The target was the archaeal molybdenum cofactor biosynthesis protein MoaE.

Target sequence: MKSRISRKPIDPTKALESVMDEDAGGIVLFVGTIRNQTKGKEVKGLEYEVYRPMAELQIARLEEEIRKRWPVKSIRLIHREGRLKVGEVSVVVAVSAMHREEAFEAARYAIDRIKESFPIWKREKFKGGRYAWVKGTPIQSYPASDRAISDSQTNSRETVRPRTRSLVEA

Starting minibinder sequence: MKIDPELLKLLTPEDRKRYLELQLVVKESVENGNSIAAQEIIFAMAYELLKKMPSEIGEKVYDQIVKNMGWRNGL

Here is the predicted structure of the unmutated complex.
Amino acid sequence: MKSRISRKPIDPTKALESVMDEDAGGIVLFVGTIRNQTKGKEVKGLEYEVYRPMAELQIARLEEEIRKRWPVKSIRLIHREGRLKVGEVSVVVAVSAMHREEAFEAARYAIDRIKESFPIWKREKFKGGRYAWVKGTPIQSYPASDRAISDSQTNSRETVRPRTRSLVEA
Amino acid sequence: MKIDPELLKLLTPEDRKRYLELQLVVKESVENGNSIAAQEIIFAMAYELLKKMPSEIGEKVYDQIVKNMGWRNGL
Repeated sequence: MKSRISRKPIDPTKALESVMDEDAGGIVLFVGTIRNQTKGKEVKGLEYEVYRPMAELQIARLEEEIRKRWPVKSIRLIHREGRLKVGEVSVVVAVSAMHREEAFEAARYAIDRIKESFPIWKREKFKGGRYAWVKGTPIQSYPASDRAISDSQTNSRETVRPRTRSLVEA
Repeated sequence: MKIDPELLKLLTPEDRKRYLELQLVVKESVENGNSIAAQEIIFAMAYELLKKMPSEIGEKVYDQIVKNMGWRNGL
């Protein structure tokens, strides 16, 4: 099993199994899922678009970077593309290391870099059938202001989404 | 637009030219609202530039592109 962009549903159990190692005493599994609401509005699903060549390159570079910084045994990064329903798995990060500290640190770094810089765009389907692209790349920031949330009608998830001429936020 | 002059010294003359051309496209995209189509073009250009570049240098180049696009930087 390799780190990848997947059009098929992600199986977190298989990702976990793929990083098991006799010499690893710590495994961290992060599972990102589709929530049923964003900024107080009910979400029915979402769609990810991905610029696959760059995303795959960035996966490879992120894995290389992590191996240089932490003595990890194995790492798997899988991000879904296409349409997802609420509760489906959007991203998995699985890391094994000899000790838990390295596994936690590497896993946290991996997911933060994916959300921060990968060329992945999302749009959310709200109750009532309306789609809205999430601003920016990575995920749109949510200000404390209720007015800003109401005006945007957009909601964040992990990843980048298509933007207009204004500020980027997925 | 921020372009690190020390990073430019690490690039071959050919890669430096391509990198600077890409940063002009990034600047234009940002000034015009960073449409999805413009972002896809930028990432396609970045991919062609970066795929042959040594990983440590390529990571720095990519991080500069992301910053100049206005993407969150570790926030």

All structures and binding effects described here came from computation, and none was measured.

## Step 1: N34H

Binder N34 sat in a loop and made no lasting contact with the target. For the N34H variant, predicted binding deteriorated sharply relative to the starting design.

The variant could not be placed reliably on the target. Histidine is larger than asparagine and may have suited the loop's shape less well, but the contacts offered no explanation. The edit was dropped.

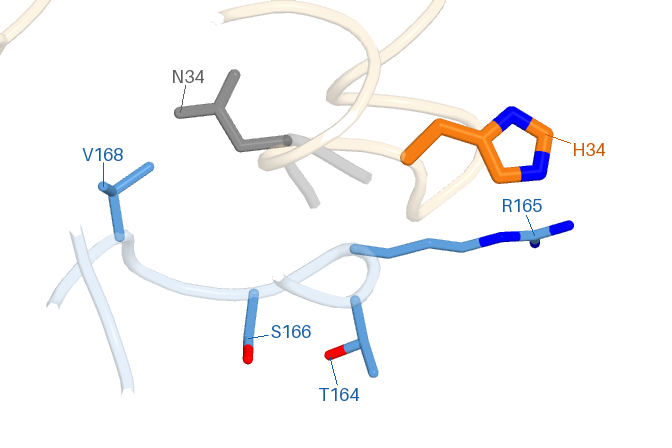
The N34H edit overlaid on the earlier pose, with the old side chain in gray, the new one in orange and target T164, R165, S166 and V168 in blue. Throughout, dashed lines are the polar contacts of just the one model drawn; only those that persist from model to model count as bonds in the text.

## Step 2: E40I

In helix 3 of the binder, E40 rested against target W121 and lay near target E49, another negative charge. The edit E40I was made, and the predicted outcome was a large decline in binding.

No convincing bound arrangement emerged. Isoleucine removed the like charge, but this position may need a long, flexible side chain with a polar tip, which can lie along a ring while keeping its end hydrated. E40 stayed.

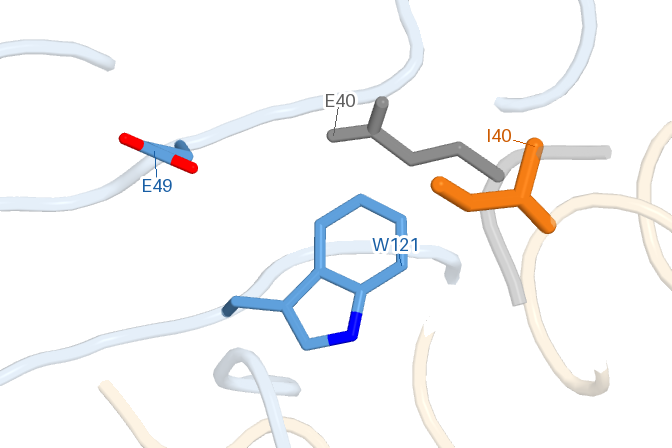
The E40I edit overlaid on the earlier pose, beside target E49 and W121.

## Step 3: Y62T

This step modelled Y62T in helix 4, where the binder's tyrosine lay against target M54 and Q58 and hydrogen-bonded to the backbone of target S117. The edit appeared to impair predicted binding severely.

The complex was no longer well defined. Threonine keeps a hydroxyl group but holds it close to the main chain, so it probably could neither reach target S117 nor replace the ring's broad surface. The tyrosine was kept.

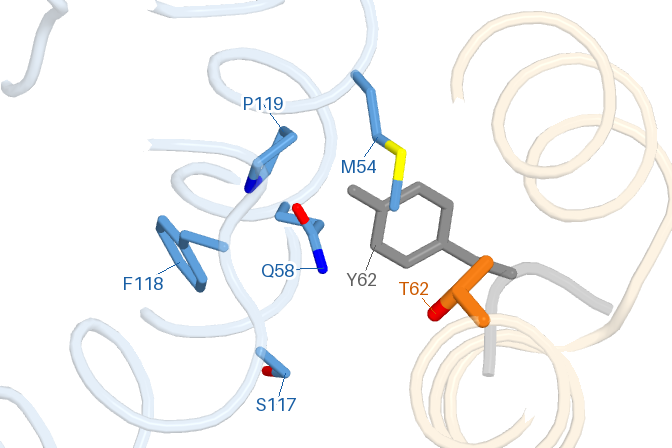
The Y62T edit with target M54, Q58, S117, F118 and P119.

## Step 4: G58E

Binder G58, also in helix 4, only grazed target R61. For the G58E variant, binding was predicted to deteriorate greatly.

The prediction gave no dependable position for the binder. A glutamate near an arginine looks attractive, but glycine may have left room that a full side chain filled, and nearby target E64 could have repelled the new charge. The edit was discarded.

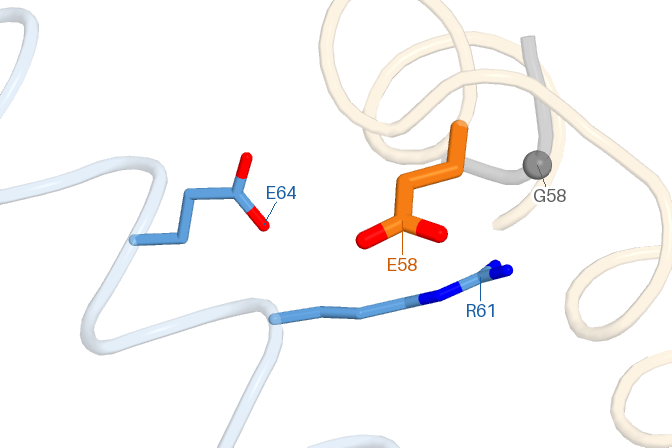
The G58E edit overlaid on the earlier pose, near target R61 and E64.

## Step 5: V66Y

Further along helix 4, binder V66 leaned on target S117. The binder received the edit V66Y, and the computed outcome was a decline in binding.

Tyrosine touched the same serine and gained no other partner, while the binder moved on the target. The ring was probably more bulk than this spot could use. The starting sequence remained the best design so far.

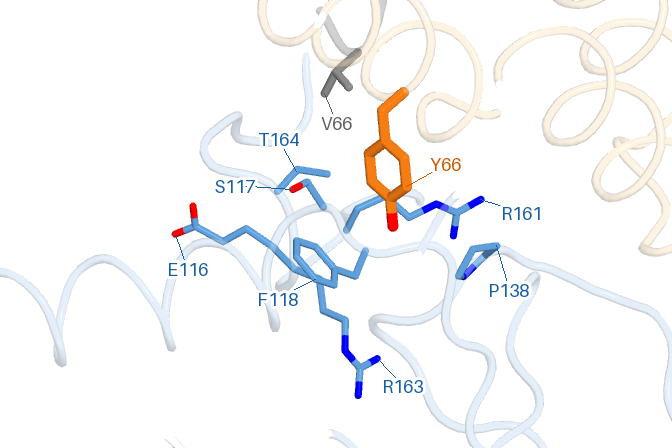
The V66Y edit among target residues including E116, S117, F118 and P138.

## Step 6: L50I

Modelled next was L50I in helix 3. The binder's leucine touched target M54, and its backbone hydrogen-bonded to target R61. The edit appeared to enhance predicted binding.

Isoleucine kept both interactions and also reached target L57. The binder settled differently, and its loop residue N73 now lay against target K115 and hydrogen-bonded to the backbone of target I114 and F118. Isoleucine branches closer to the main chain than leucine, and that shape may have favored a seating that engaged the distant loop. L50I was carried forward.

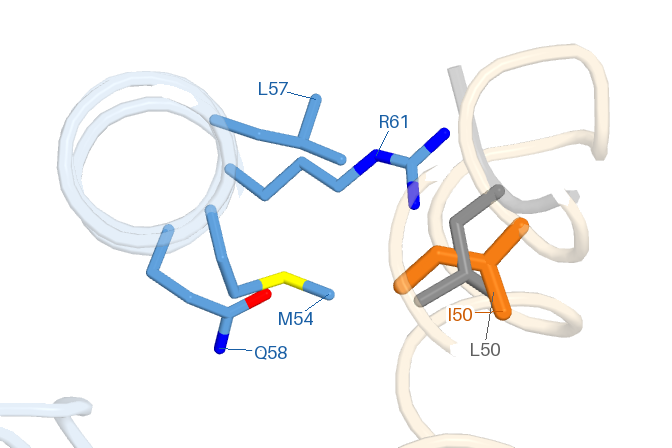
The L50I edit with target M54, L57, Q58 and R61.

## Step 7: F43R

In the best design so far, F43 of helix 3 nestled against target Y51, P119 and W121. For the F43R variant, predicted binding deteriorated steeply.

No trustworthy complex was obtained. The aromatic and proline rings of the target form a largely nonpolar patch that suits phenylalanine. Arginine probably lost that fit and brought a charge that was costly to bury. F43 was retained.

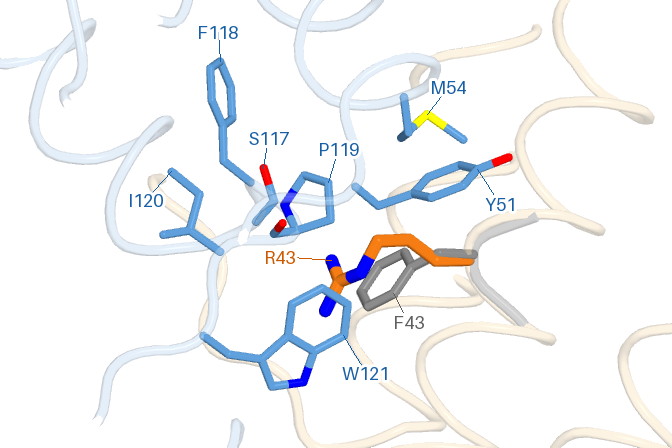
The F43R edit overlaid on the earlier pose, among target residues including Y51, M54, P119 and W121.

## Step 8: M53W

Binder M53, in the loop between helices 3 and 4, hydrogen-bonded to target R61 through its backbone. The edit was M53W, and the predicted outcome was a large drop in binding.

The variant found no clear place on the target. Tryptophan can make the same backbone bond, so the contacts did not explain the loss. Its bulky ring may have disturbed the binder's own packing around the loop. The edit was set aside.

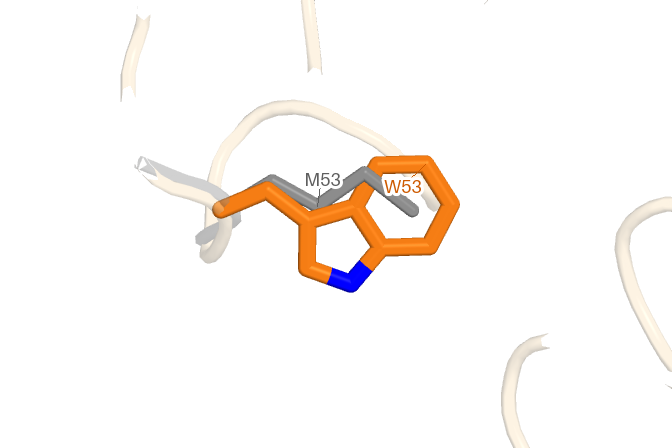
The M53W edit overlaid on the earlier pose, with no target residue near enough to be drawn.

## Step 9: E59Q

The edit modelled here was E59Q in helix 4. In the best design so far, this glutamate hydrogen-bonded to target Q58, lay against target R61 and formed salt bridges with target R61 and R113. The edit appeared to enhance computed binding.

Glutamine kept the hydrogen bond and the packing but gave up both salt bridges. As the binder shifted, its G74 lost a backbone hydrogen bond to target K122, and its L75 left target Y48 and H79. These losses did not account for a gain. One possibility is that a neutral amide was easier than a carboxylate to withdraw partly from water. E59Q joined L50I in the best design so far.

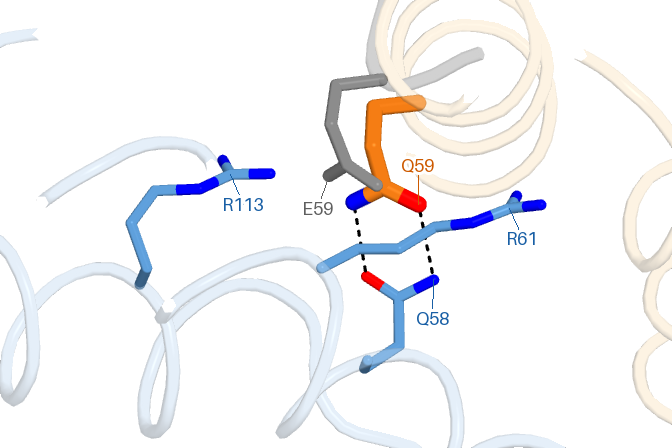
The E59Q edit with target Q58, R61 and R113.

## Step 10: K51Y and Q59H

Binder K51, in helix 3, made a backbone hydrogen bond to target R61, while binder Q59 hydrogen-bonded to target Q58 and rested on R61. For the variant with K51Y and Q59H, binding was predicted to deteriorate.

The new tyrosine only brushed target L57 and R61, without the backbone bond. The histidine changed partners, touching target E65 and hydrogen-bonding to it and to target R113. The binder moved, and its S55 no longer rested on R61. A looser hold around that arginine was a plausible cause, though neither edit could be blamed alone. Both were dropped.

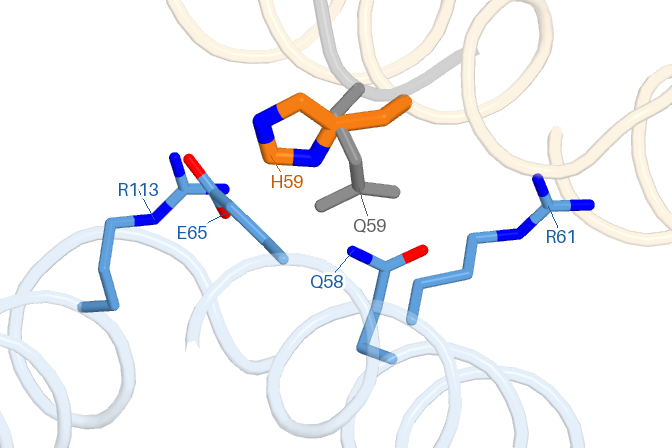
The Q59H edit with target Q58, R61, E65 and R113.

## Step 11: A37E and E40R

In helix 3, binder A37 had no consistent partner, and binder E40 still lay on target W121 near the like charge of target E49. Two edits were made, A37E and E40R, and the predicted outcome was an improvement in binding.

Binder E37 also lacked a steady partner, but R40 formed a salt bridge with target E49 while staying on W121. The binder repositioned: G74 regained its bond to target K122, L75 met target I120, and F43 parted from target Y51. Turning repulsion into attraction was the likeliest reason, and arginine has the length and polar tip that isoleucine lacked in step 2. However, E40R was never tried alone, so A37E may have contributed. Both were carried forward.

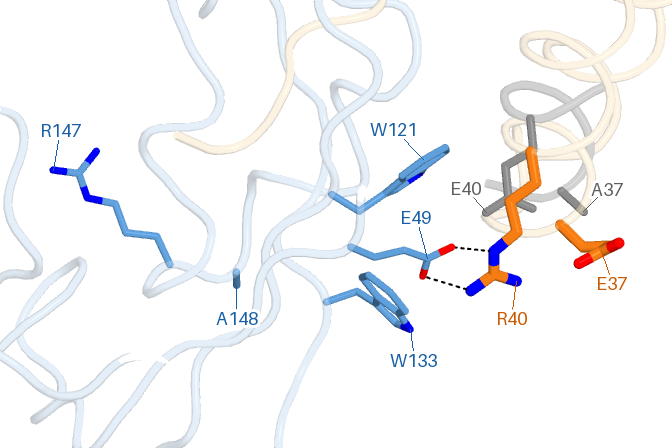
The A37E and E40R edits with target E49, W121, W133, R147 and A148.

## Step 12: D63E

This step modelled D63E in helix 4, where the binder's aspartate formed a salt bridge with target R113. The edit appeared to leave predicted binding essentially unaffected.

Glutamate kept the salt bridge and also lay along the arginine, while the binder shifted and its L75 lost touch with target I120. The negative charge probably mattered more than the length of the side chain carrying it. D63 stayed.

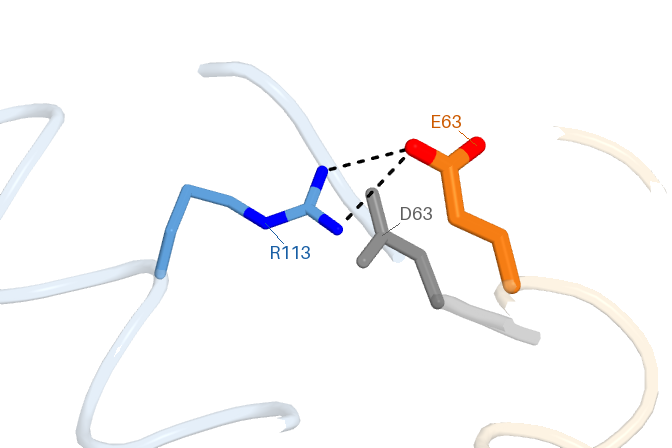
The D63E edit beside target R113.

## Step 13: R72V

In the binder's C-terminal loop, R72 lay against target T137 and I139. For the R72V variant, predicted binding persisted almost unchanged.

The binder adjusted its position, and valine touched target G136 instead. Since such different side chains fared alike, neither the arginine's charge nor its reach seemed essential. The edit was not adopted.

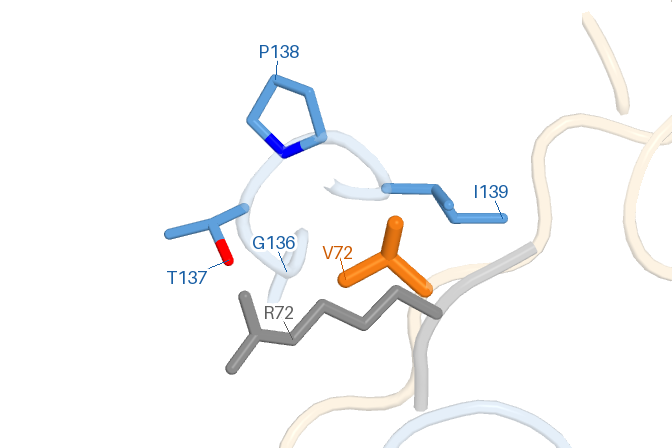
The R72V edit, with the earlier binder overlaid on the new pose, near target G136, T137, P138 and I139.

## Step 14: A46F

Binder A46, in helix 3, made only glancing contact with target M54. The edit A46F was introduced, and the computed outcome was a large decline in binding.

Phenylalanine did press against M54, but the binder shifted and its C-terminal loop loosened. Binder W71 and L75 both left target I120, and G74 lost its bond to target K122. The ring may have acted as a wedge, gaining a local contact at the expense of distant ones. Alanine was kept.

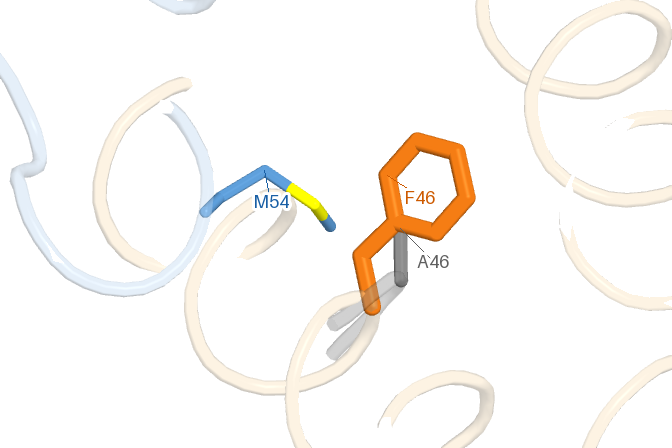
The A46F edit beside target M54.

## Step 15: I36V and I50V

Modelled together were I36V and I50V, both in helix 3. Binder I36 touched target W121 and W133, while I50 touched target M54 and L57 and made a backbone hydrogen bond to target R61. The pair appeared to leave predicted binding about the same.

V36 still met both tryptophans, and V50 kept M54 and the backbone bond but lost L57. Unless the two edits offset each other, the L57 contact was dispensable. This suggested that the gain in step 6 owed more to branching near the backbone, which valine shares with isoleucine. Neither edit was carried forward.

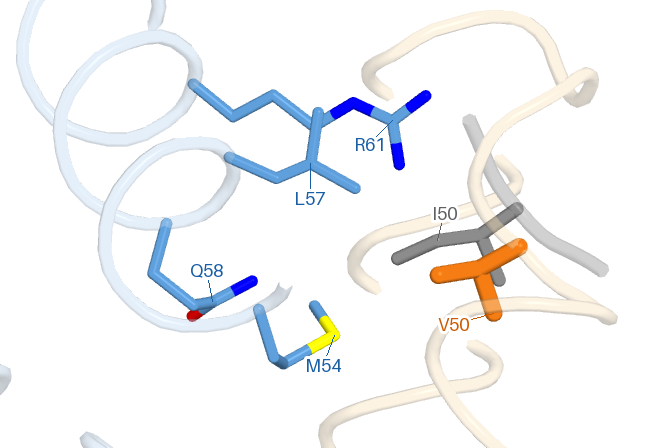
The I50V edit with target M54, L57, Q58 and R61.

## The resulting design

The best design overall came from step 11 and carried A37E, E40R, L50I and E59Q. Its predicted binding was far better than that of the starting design, and its modelled interface was well defined.

Final sequence: MKIDPELLKLLTPEDRKRYLELQLVVKESVENGNSIEAQRIIFAMAYELIKKMPSEIGQKVYDQIVKNMGWRNGL

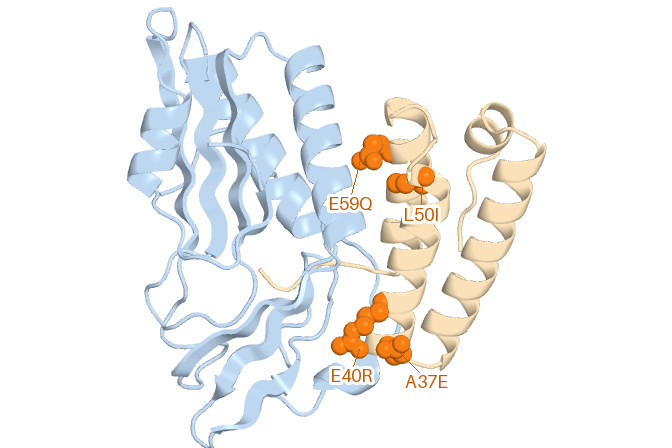
The whole final complex, with the target in pale blue, the binder in pale orange and the side chains changed by A37E, E40R, L50I and E59Q as orange spheres.

## What this target wants from a binder

The predictions favored a nonpolar face on binder helix 3. Aromatic F43 covered target P119 and W121, and branched hydrophobic residues suited position 36, against target W121 and W133, and position 50, against target M54. At position 50 isoleucine outperformed leucine, and valine was tolerated at both sites together. Binder Q39, A44 and Y47 also met the target but were never varied.

On helix 4, the predictions favored tyrosine at position 62, spanning target M54, Q58 and S117, and compact valine at 66. The preferred polar residues were neutral glutamine at 59, beside target Q58 and R61, and either acidic residue at 63, facing target R113. On helix 3, arginine at 40 was favored opposite target E49, at least in company with E37. In the C-terminal loop, binder W71, N73, G74 and L75 engaged the target stretch from I114 to K122, while position 72 accepted either arginine or valine.

The predictions argued against added bulk at binder positions 46, 53, 58 and 66, arginine at 43, isoleucine at 40, threonine at 62, histidine at 34, and the pairing of K51Y with Q59H. They also favored judging each edit across the whole interface, because a new local contact could come with losses far away.